# Fitting a nanobody to HxsD

The starting design is a 122-residue nanobody that sits against a mostly helical face of HxsD, a His-Xaa-Ser system protein from Alteromonadales.

Target sequence: MNGIKIRDISNTEVVVIDTNMYSLAEVQASAYLYTEFASFNFKSEKDSIAVEIVSFPNSDLRADDISHLFKNQLFMESLRTTISKKTEIERNLILAYAFSNTPLVG

Starting binder sequence: QVQLQESGGGLVQAGGSLRLSCAASGNIDNIHTMGWYRQAPGKEREFVASINNLGIADYADSVKGRFTISRDNAKNTVYLQMNSLKPEDTAVYYCAVFLPNPQRPGRLKAYWGQGTQVTVSS

The predicted pose of the binder on its target:
């Protein structure tokens, strides 16, 4: 019987991440913050990453608790990526304009 | 060393409201996430709500639409506004804060309050 383990009820959680929404780098960065509370195992599929969260026996947090923190962090990492890309485009446009109109002084 | 000071618990009738507060003080660097957990007699502690340093909140399904978490980063304080309270919300509510672990760069460490009792009578 491969469907349910007693550990899966309280100390193990699986989060399935859509890789069209989130990168592996973002997933890994989000998990790293919580590695004092749980181990994280990743299984990559075509369009998804399955993240298995196994809380340590003496952890203050259950796997379900950690899954909430992890998902919230993943959203934060994706927001950072979006802001970084937006700022880069604006910065590059400002620099291109400045250099096209500014004579060099030597 | 981190100190957590909780307040706002008490007894309230079903349908009523309470607001919990938890102020963090001491040698703190940057509080990454603040949250609330609860434990009813004879049950495991469960997640209620959390809010990170960008103000992104998450809630347990059982409290969505009734509870609101917020934080004041200048005061290092987290709040839980609890509306439409039900007898099943009766529990000890624990504040938790997550800070960078100075001994393990890039990882977080949790600190817990002593808990405050919330009792909802029918």
């Amino acid at each position: 019987m491969n469907g349910i383990k007693i550990r899966d009820i309280s100390n193990t959680e699986v989060v399935v991440i859509d890789t069209n929404m989130y990168s592996l780098a973002e997933v890994q960065a989000s998990a790293y913050l919580y590695t004092e509370f749980a181990s994280f195992n990743f299984k990559s599929e075509k369009d998804s990453i399955a993240v298995e969260i196994v809380s340590f026996p003496n952890s203050d947090l259950r796997a379900d608790d950690i899954s909430h923190l992890f998902k919230n962090q993943l959203f934060m990492e994706s927001l950072r990526t979006t802001i970084s890309k937006k700022t880069e485009i604006e910065r590059n446009l400002i620099l291109a304009y400045a250099f096209s109109n500014t004579p060099l002084v030597g | 060393q981190v100190q957590l000071q909780e307040s706002g618990g008490g007894l309230v009738q079903a349908g009523g409201s309470l607001r919990l507060s938890c102020a963090a003080s001491g040698n703190i660097d940057n509080i990454h996430t603040m949250g609330w957990y609860r434990q009813a007699p004879g049950k495991e502690r469960e997640f209620v709500a959390s809010i990170n340093n960008l103000g992104i909140a998450d809630y347990a399904d059982s409290v969505k639409g009734r509870f609101t978490i917020s934080r004041d980063n200048a005061k290092n304080t987290v709040y839980l506004q609890m509306n439409s309270l039900k007898p099943e919300d009766t529990a000890v509510y624990y504040c938790a804060v997550f800070l960078p672990n100075p001994q393990r760069p890039g990882r977080l460490k949790a600190y817990w309050g002593q808990g405050t009792q919330v009792t909802v009578s029918s």

The binder's CDR3 loop lies along target residues Tyr32 to Phe37, CDR2 reaches from target His68 to Met76, and CDR1 touches target Gln73. The framework meets target Asp60, Leu61, Arg62 and Asp65. Numbering is sequential along each chain, not an antibody scheme.

All structures and binding effects here are computed, and none is an experimental finding. Each variant edits the running best, initially the starting design, and is compared with it. Edits carry forward only where stated.

## Phenylalanine 98 to tyrosine, arginine 107 to glutamate

Binder Phe98 rests on target Phe37, Leu61 and Leu69. Binder Arg107 lies against target Tyr32, hydrogen-bonds to Thr35 and forms a salt bridge with Glu36. Is this variant predicted to bind more strongly?

Prediction: No, it appears to bind far more weakly, with no reliable pose. Glutamate probably repels target Glu36, and tyrosine's hydroxyl may suit the hydrophobic patch poorly.

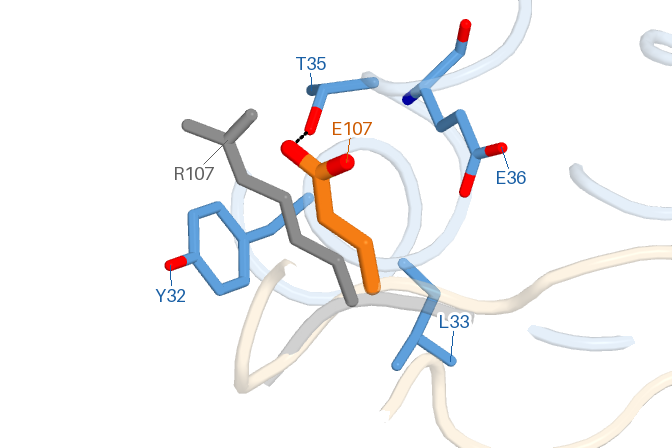
Arginine 107 to glutamate near target Tyr32 and Glu36, with the old side chain gray, the new orange and target residues blue. Only one of the repeated predictions is pictured each time, with dashes for its possible hydrogen bonds; the description keeps to bonds found in a majority of the models.

## Isoleucine 56 to asparagine, arginine 107 to tyrosine

Binder Ile56 touches target Asn72 and Phe75, its backbone hydrogen-bonding to Asn72. Binder Arg107 pairs with target Glu36. How do these edits alter recognition?

Prediction: Recognition worsens sharply, and the binder's placement becomes uncertain. Losing a hydrophobic contact, a salt bridge or both could be responsible.

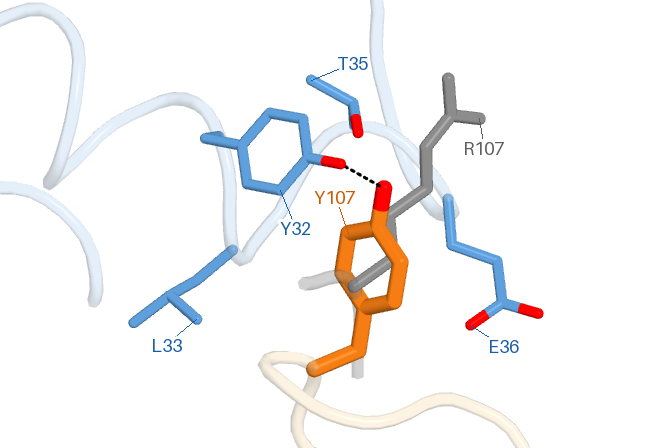
Arginine 107 to tyrosine near target Tyr32 and Glu36.

## Histidine 32 to tyrosine, isoleucine 56 to glycine

Binder His32 hydrogen-bonds to target Gln73, while binder Ile56 covers target Phe75. What is the consequence for binding?

Prediction: Decline. It is large, and no convincing pose emerges. Glycine has no side chain to cover Phe75, and tyrosine may be too bulky beside Gln73.

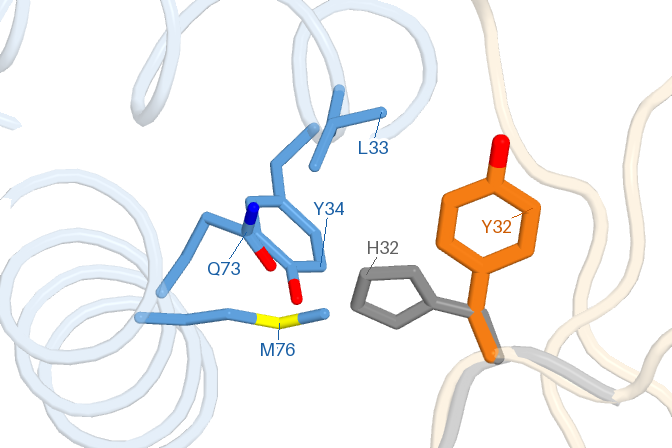
Histidine 32 to tyrosine near target Gln73, overlaid on the earlier design's pose.

## Arginine 107 to leucine, alanine 110 to methionine

Binder Arg107 bonds with target Thr35 and Glu36, and binder Ala110 touches target Phe37. Is stronger binding expected?

Prediction: No, binding appears weaker. Leu107 touches target Tyr32, Leu33 and Glu36, while Met110 adds target Asp60 and Leu61. The extra packing apparently cannot replace arginine's polar bonds, though methionine may carry its own cost.

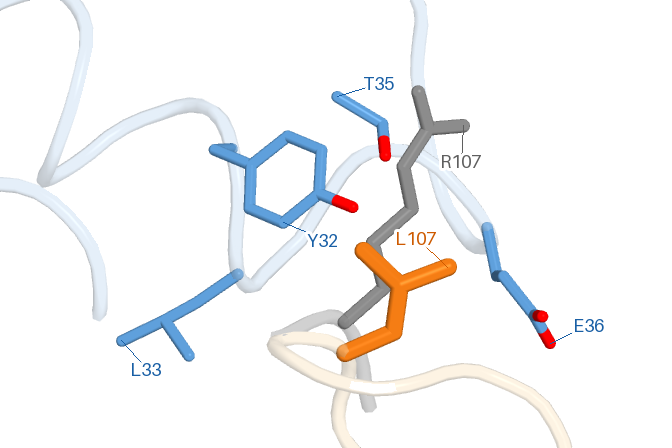
Arginine 107 to leucine near target Tyr32, Leu33 and Glu36.

## Serine 50 to tyrosine, glycine 106 to threonine

Binder Ser50 grazes target Leu69 and Asn72, and binder Gly106 brushes target Tyr32 and Leu33. What happens to recognition?

Prediction: Recognition worsens. Tyr50 meets target His68 and Leu69, and Thr106 meets target Tyr32. However, binder Ile56 and Pro105 lose their backbone hydrogen bonds to the target, suggesting that added bulk displaces the loops.

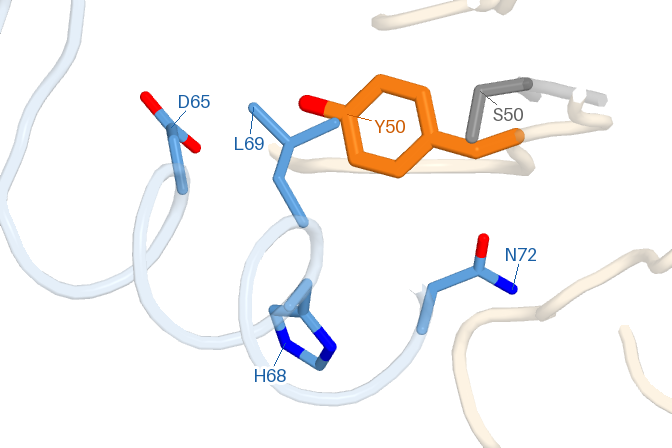
Serine 50 to tyrosine near target His68 and Leu69.

## Leucine 54 to phenylalanine, isoleucine 56 to leucine

Binder Leu54 leans on target Met76, and binder Ile56 on target Asn72 and Phe75. Which word describes the effect on binding?

Prediction: None. Both replacements keep that packing, probably because they remain hydrophobic. Position 56 loses its backbone hydrogen bond, while binder Phe47 gains one to target Asp65.

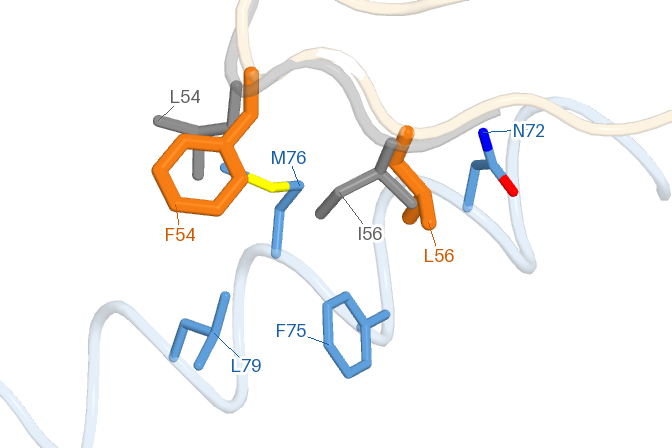
Leucine 54 to phenylalanine and isoleucine 56 to leucine near target Phe75 and Met76.

## Isoleucine 56 to leucine, leucine 108 to valine

Binder Ile56 contacts target Asn72 and Phe75. Binder Leu108 sits on target Leu33 and Tyr34, joined to Leu33 by a backbone-to-backbone hydrogen bond. Is this variant predicted to bind more tightly?

Prediction: No, it appears comparable. All these contacts survive, so both sites seem to tolerate modest changes in hydrophobic shape.

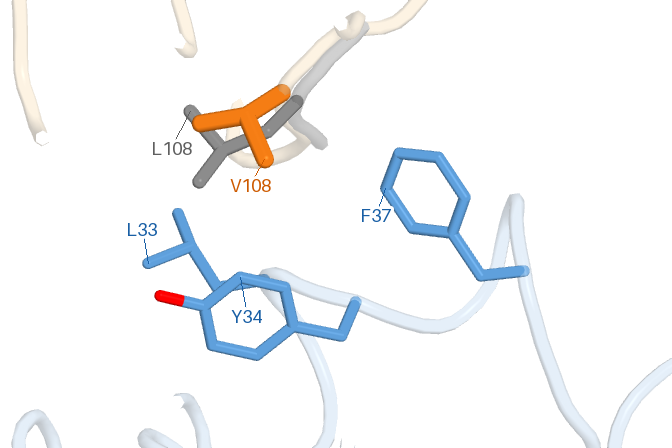
Leucine 108 to valine near target Leu33 and Tyr34.

## Aspartate 58 to serine, arginine 104 to leucine

Binder Asp58 hydrogen-bonds to target His68, and binder Arg104 forms a salt bridge with target Glu36. How does recognition respond?

Prediction: Recognition worsens. Ser58 scarcely reaches His68, and Leu104 touches Glu36 without a charge to pair with it. Either lost bond could account for the drop.

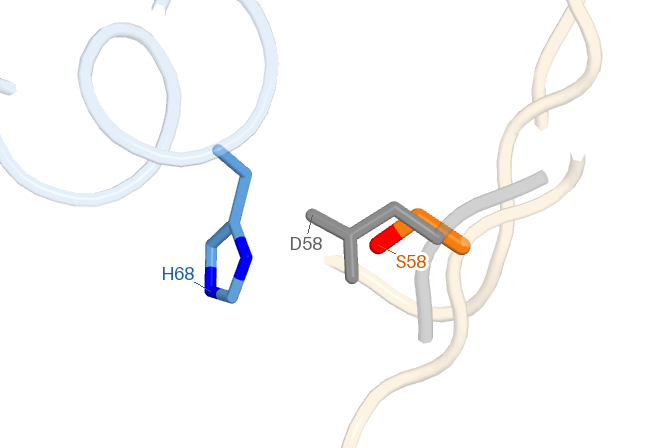
Aspartate 58 to serine beside target His68.

## Histidine 32 to asparagine, alanine 57 to proline

Binder His32 hydrogen-bonds to target Gln73, while binder Ala57 only skims target Asn72. What follows for binding?

Prediction: Improvement. Asn32 keeps the hydrogen bond and Pro57 stays peripheral, so the contacts do not explain the gain. Proline might stiffen CDR2, but neither edit is tested alone. Both carry forward into the new running best.

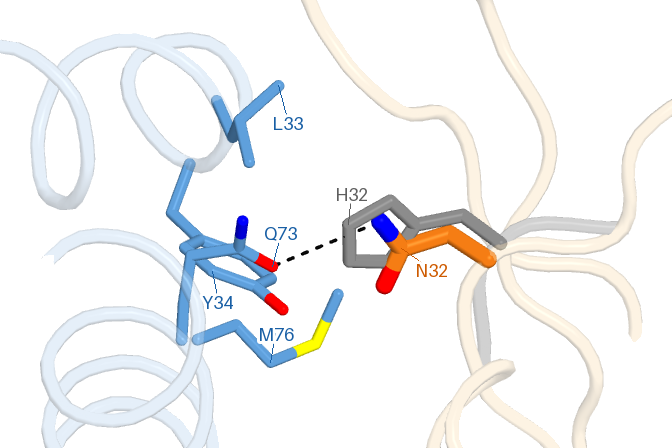
Histidine 32 to asparagine near target Gln73.

## Isoleucine 56 to phenylalanine, phenylalanine 98 to leucine

Binder Ile56 rests on target Phe75, and binder Phe98 on target Phe37, Leu61 and Leu69. Is stronger binding predicted?

Prediction: Yes, the variant appears to bind more strongly. Phe56 keeps its backbone bond to target Asn72 and extends to Leu79. Leu98 retains target Leu61 and Leu69 but releases Phe37, and binder Asn52 loses a hydrogen bond to target Asn72. The pair may fit these hydrophobic patches better, and both edits join the running best.

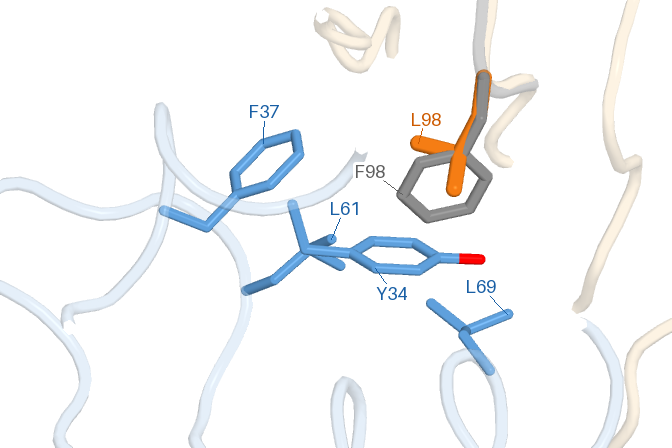
Phenylalanine 98 to leucine near target Phe37, Leu61 and Leu69.

## Leucine 54 to phenylalanine, arginine 107 to histidine

Binder Leu54 touches target Met76, while binder Arg107 lies on target Tyr32 and pairs with Glu36. How is recognition altered?

Prediction: Recognition worsens greatly. Phe54 keeps Met76, His107 hydrogen-bonds to target Tyr32 and Thr35, and binder Asn101 gains a bond to Glu36. Since Phe54 is tolerated in an earlier pairing, the lost salt bridge at 107 is the likelier cause.

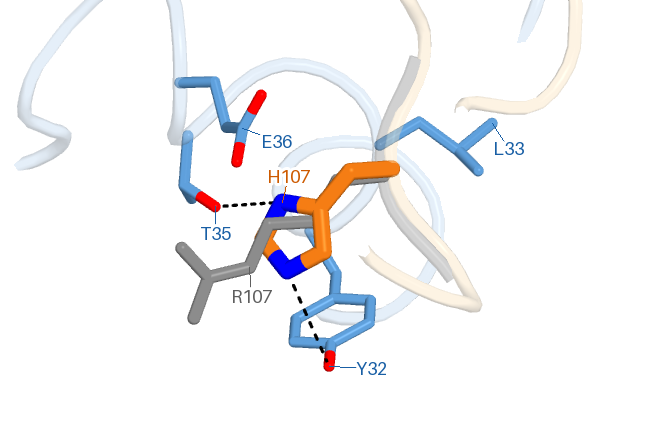
Arginine 107 to histidine near target Tyr32, Thr35 and Glu36.

## Leucine 54 to isoleucine, arginine 104 to lysine

Binder Leu54 contacts target Met76, and binder Arg104 pairs with target Glu36. What verdict sums up the change in binding?

Prediction: None. Ile54 still meets Met76 and Lys104 keeps the salt bridge, suggesting that hydrophobicity and charge, respectively, matter more here than exact shape.

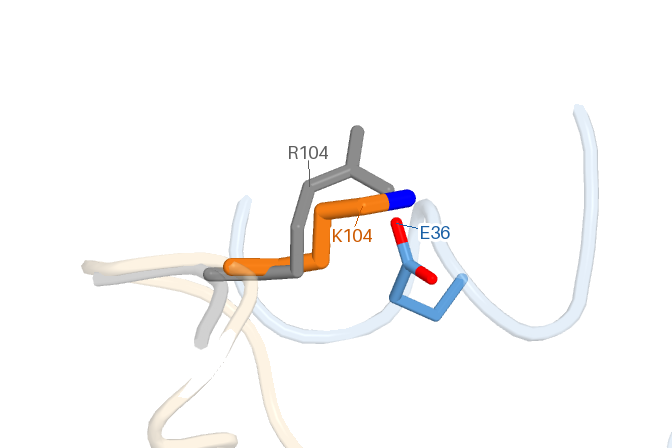
Arginine 104 to lysine beside target Glu36.

## Asparagine 32 to glutamate, leucine 98 to phenylalanine

Binder Asn32 now only brushes target Leu33, Tyr34 and Gln73. Binder Leu98 sits on target Leu61 and Leu69. Should this variant bind more strongly?

Prediction: No, it appears far weaker and has no dependable pose. Earlier designs accommodate Phe98, so suspicion falls on glutamate, whose charge may be costly to bury.

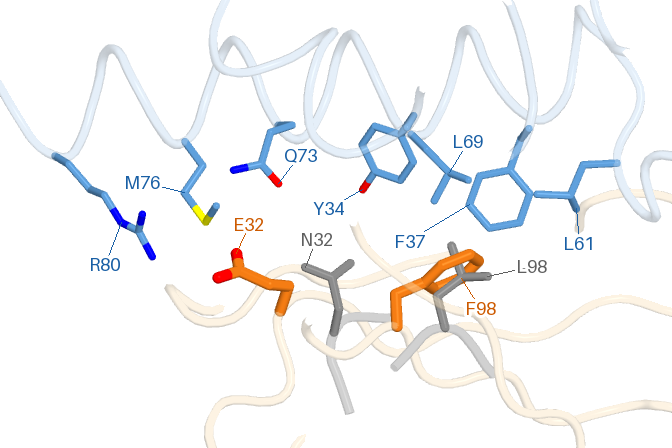
Asparagine 32 to glutamate and leucine 98 to phenylalanine near target Tyr34, Leu61, Leu69 and Gln73.

## Aspartate 58 to glutamate, glycine 106 to methionine

Binder Asp58 hydrogen-bonds to target His68, and binder Gly106 grazes target Tyr32 and Leu33. What becomes of recognition?

Prediction: Recognition worsens markedly. Glu58 keeps the bond and Met106 lies against Tyr32, but binder Glu44 and Arg104 stop packing against target Arg62 and Glu36, respectively. The longer side chains may shift the binder, or CDR3 may need glycine's flexibility.

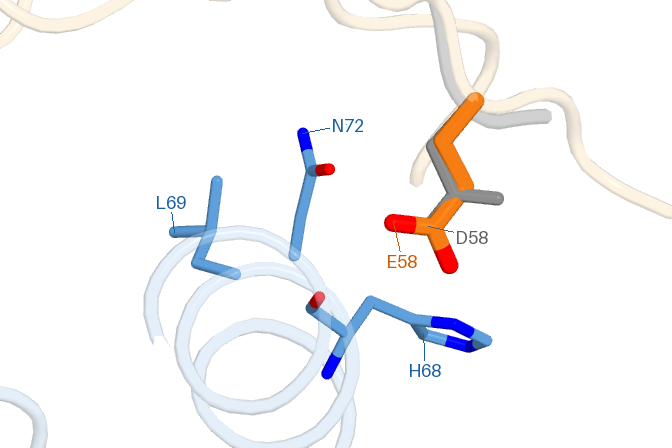
Aspartate 58 to glutamate near target His68.

## Leucine 98 to lysine, glycine 106 to isoleucine

Binder Leu98 meets target Leu61 and Leu69, while binder Gly106 lightly touches target Tyr32 and Leu33. How is binding affected?

Prediction: Decline. It is steep, leaving no trustworthy pose. Lysine would put a charge among leucines, and branched isoleucine may strain the loop.

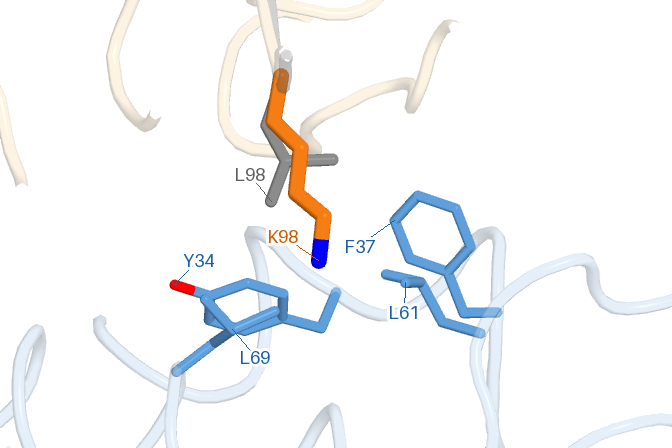
Leucine 98 to lysine near target Leu61 and Leu69, overlaid on the earlier design's pose.

## Leucine 54 to glutamine, arginine 104 to proline

Binder Leu54 rests on target Met76, and binder Arg104 pairs with target Glu36. Is tighter binding expected?

Prediction: No, binding appears much weaker. Gln54 finds no stable contact, Pro104 hardly reaches the target, and framework contacts with target Arg62 and Asp65 thin out. Binder Phe56 picks up Met76 and binder Asn101 bonds to Glu36, apparently too little to compensate.

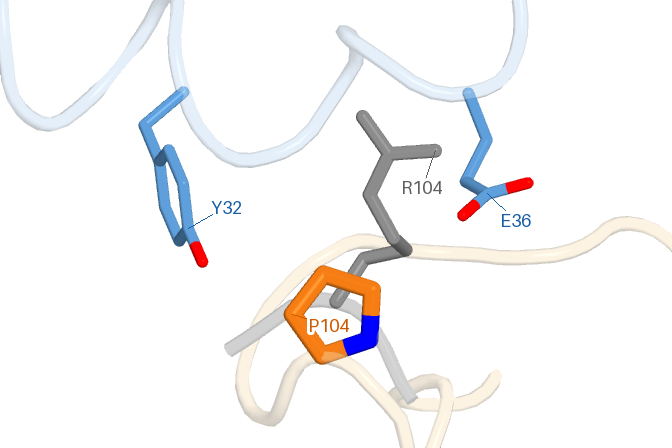
Arginine 104 to proline near target Tyr32 and Glu36.

## Asparagine 53 to valine, phenylalanine 56 to isoleucine

Binder Asn53 skims target Met76, and binder Phe56 covers target Phe75 and Leu79. How do these edits affect recognition?

Prediction: Recognition is essentially unchanged. Val53 settles against Met76, while Ile56 keeps Phe75 but gives up Leu79. One hydrophobic contact may offset the other.

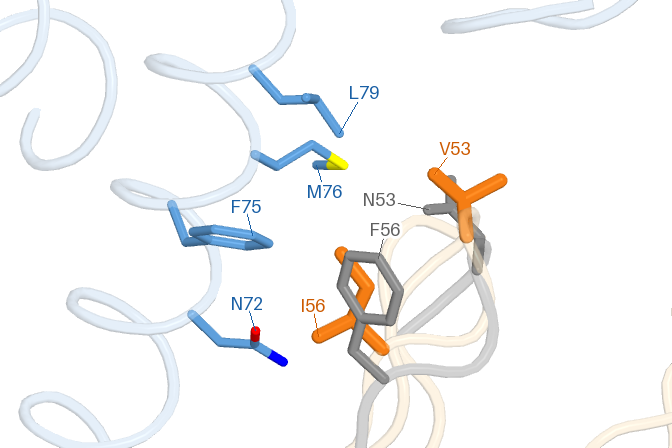
Asparagine 53 to valine and phenylalanine 56 to isoleucine near target Phe75, Met76 and Leu79.

## The resulting design and what HxsD wants

The best design overall carries histidine 32 to asparagine, isoleucine 56 to phenylalanine, alanine 57 to proline and phenylalanine 98 to leucine. It has a confidently modelled interface and is predicted to bind far better than the start.

Final binder sequence: QVQLQESGGGLVQAGGSLRLSCAASGNIDNINTMGWYRQAPGKEREFVASINNLGFPDYADSVKGRFTISRDNAKNTVYLQMNSLKPEDTAVYYCAVLLPNPQRPGRLKAYWGQGTQVTVSS

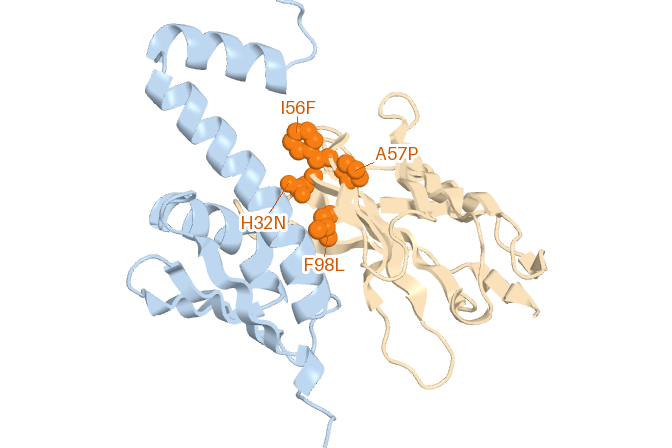
The final complex, with the target pale blue, the binder pale orange and side chains that differ from the start as orange spheres.

Because every variant pairs two edits, lessons about single positions are inferences. The predictions favor positive charge facing target Glu36: arginine at binder position 107, and arginine or lysine at 104. They favor hydrophobic side chains at 54 against target Met76, at 56 against Phe75, at 98 against Leu61 and Leu69, and at 108 against Leu33 and Tyr34.

The favored design also keeps binder Asp58 bonded to target His68, with Asn32 and Pro57 at the margins. Its framework residues Tyr37, Glu44, Arg45, Phe47 and Trp112, never edited, hold target Asp60, Leu61, Arg62 and Asp65.

The predictions argue against removing either positive charge, putting polar groups on the hydrophobic patches, placing tyrosine or glutamate at binder position 32, or enlarging binder Ser50 or Gly106.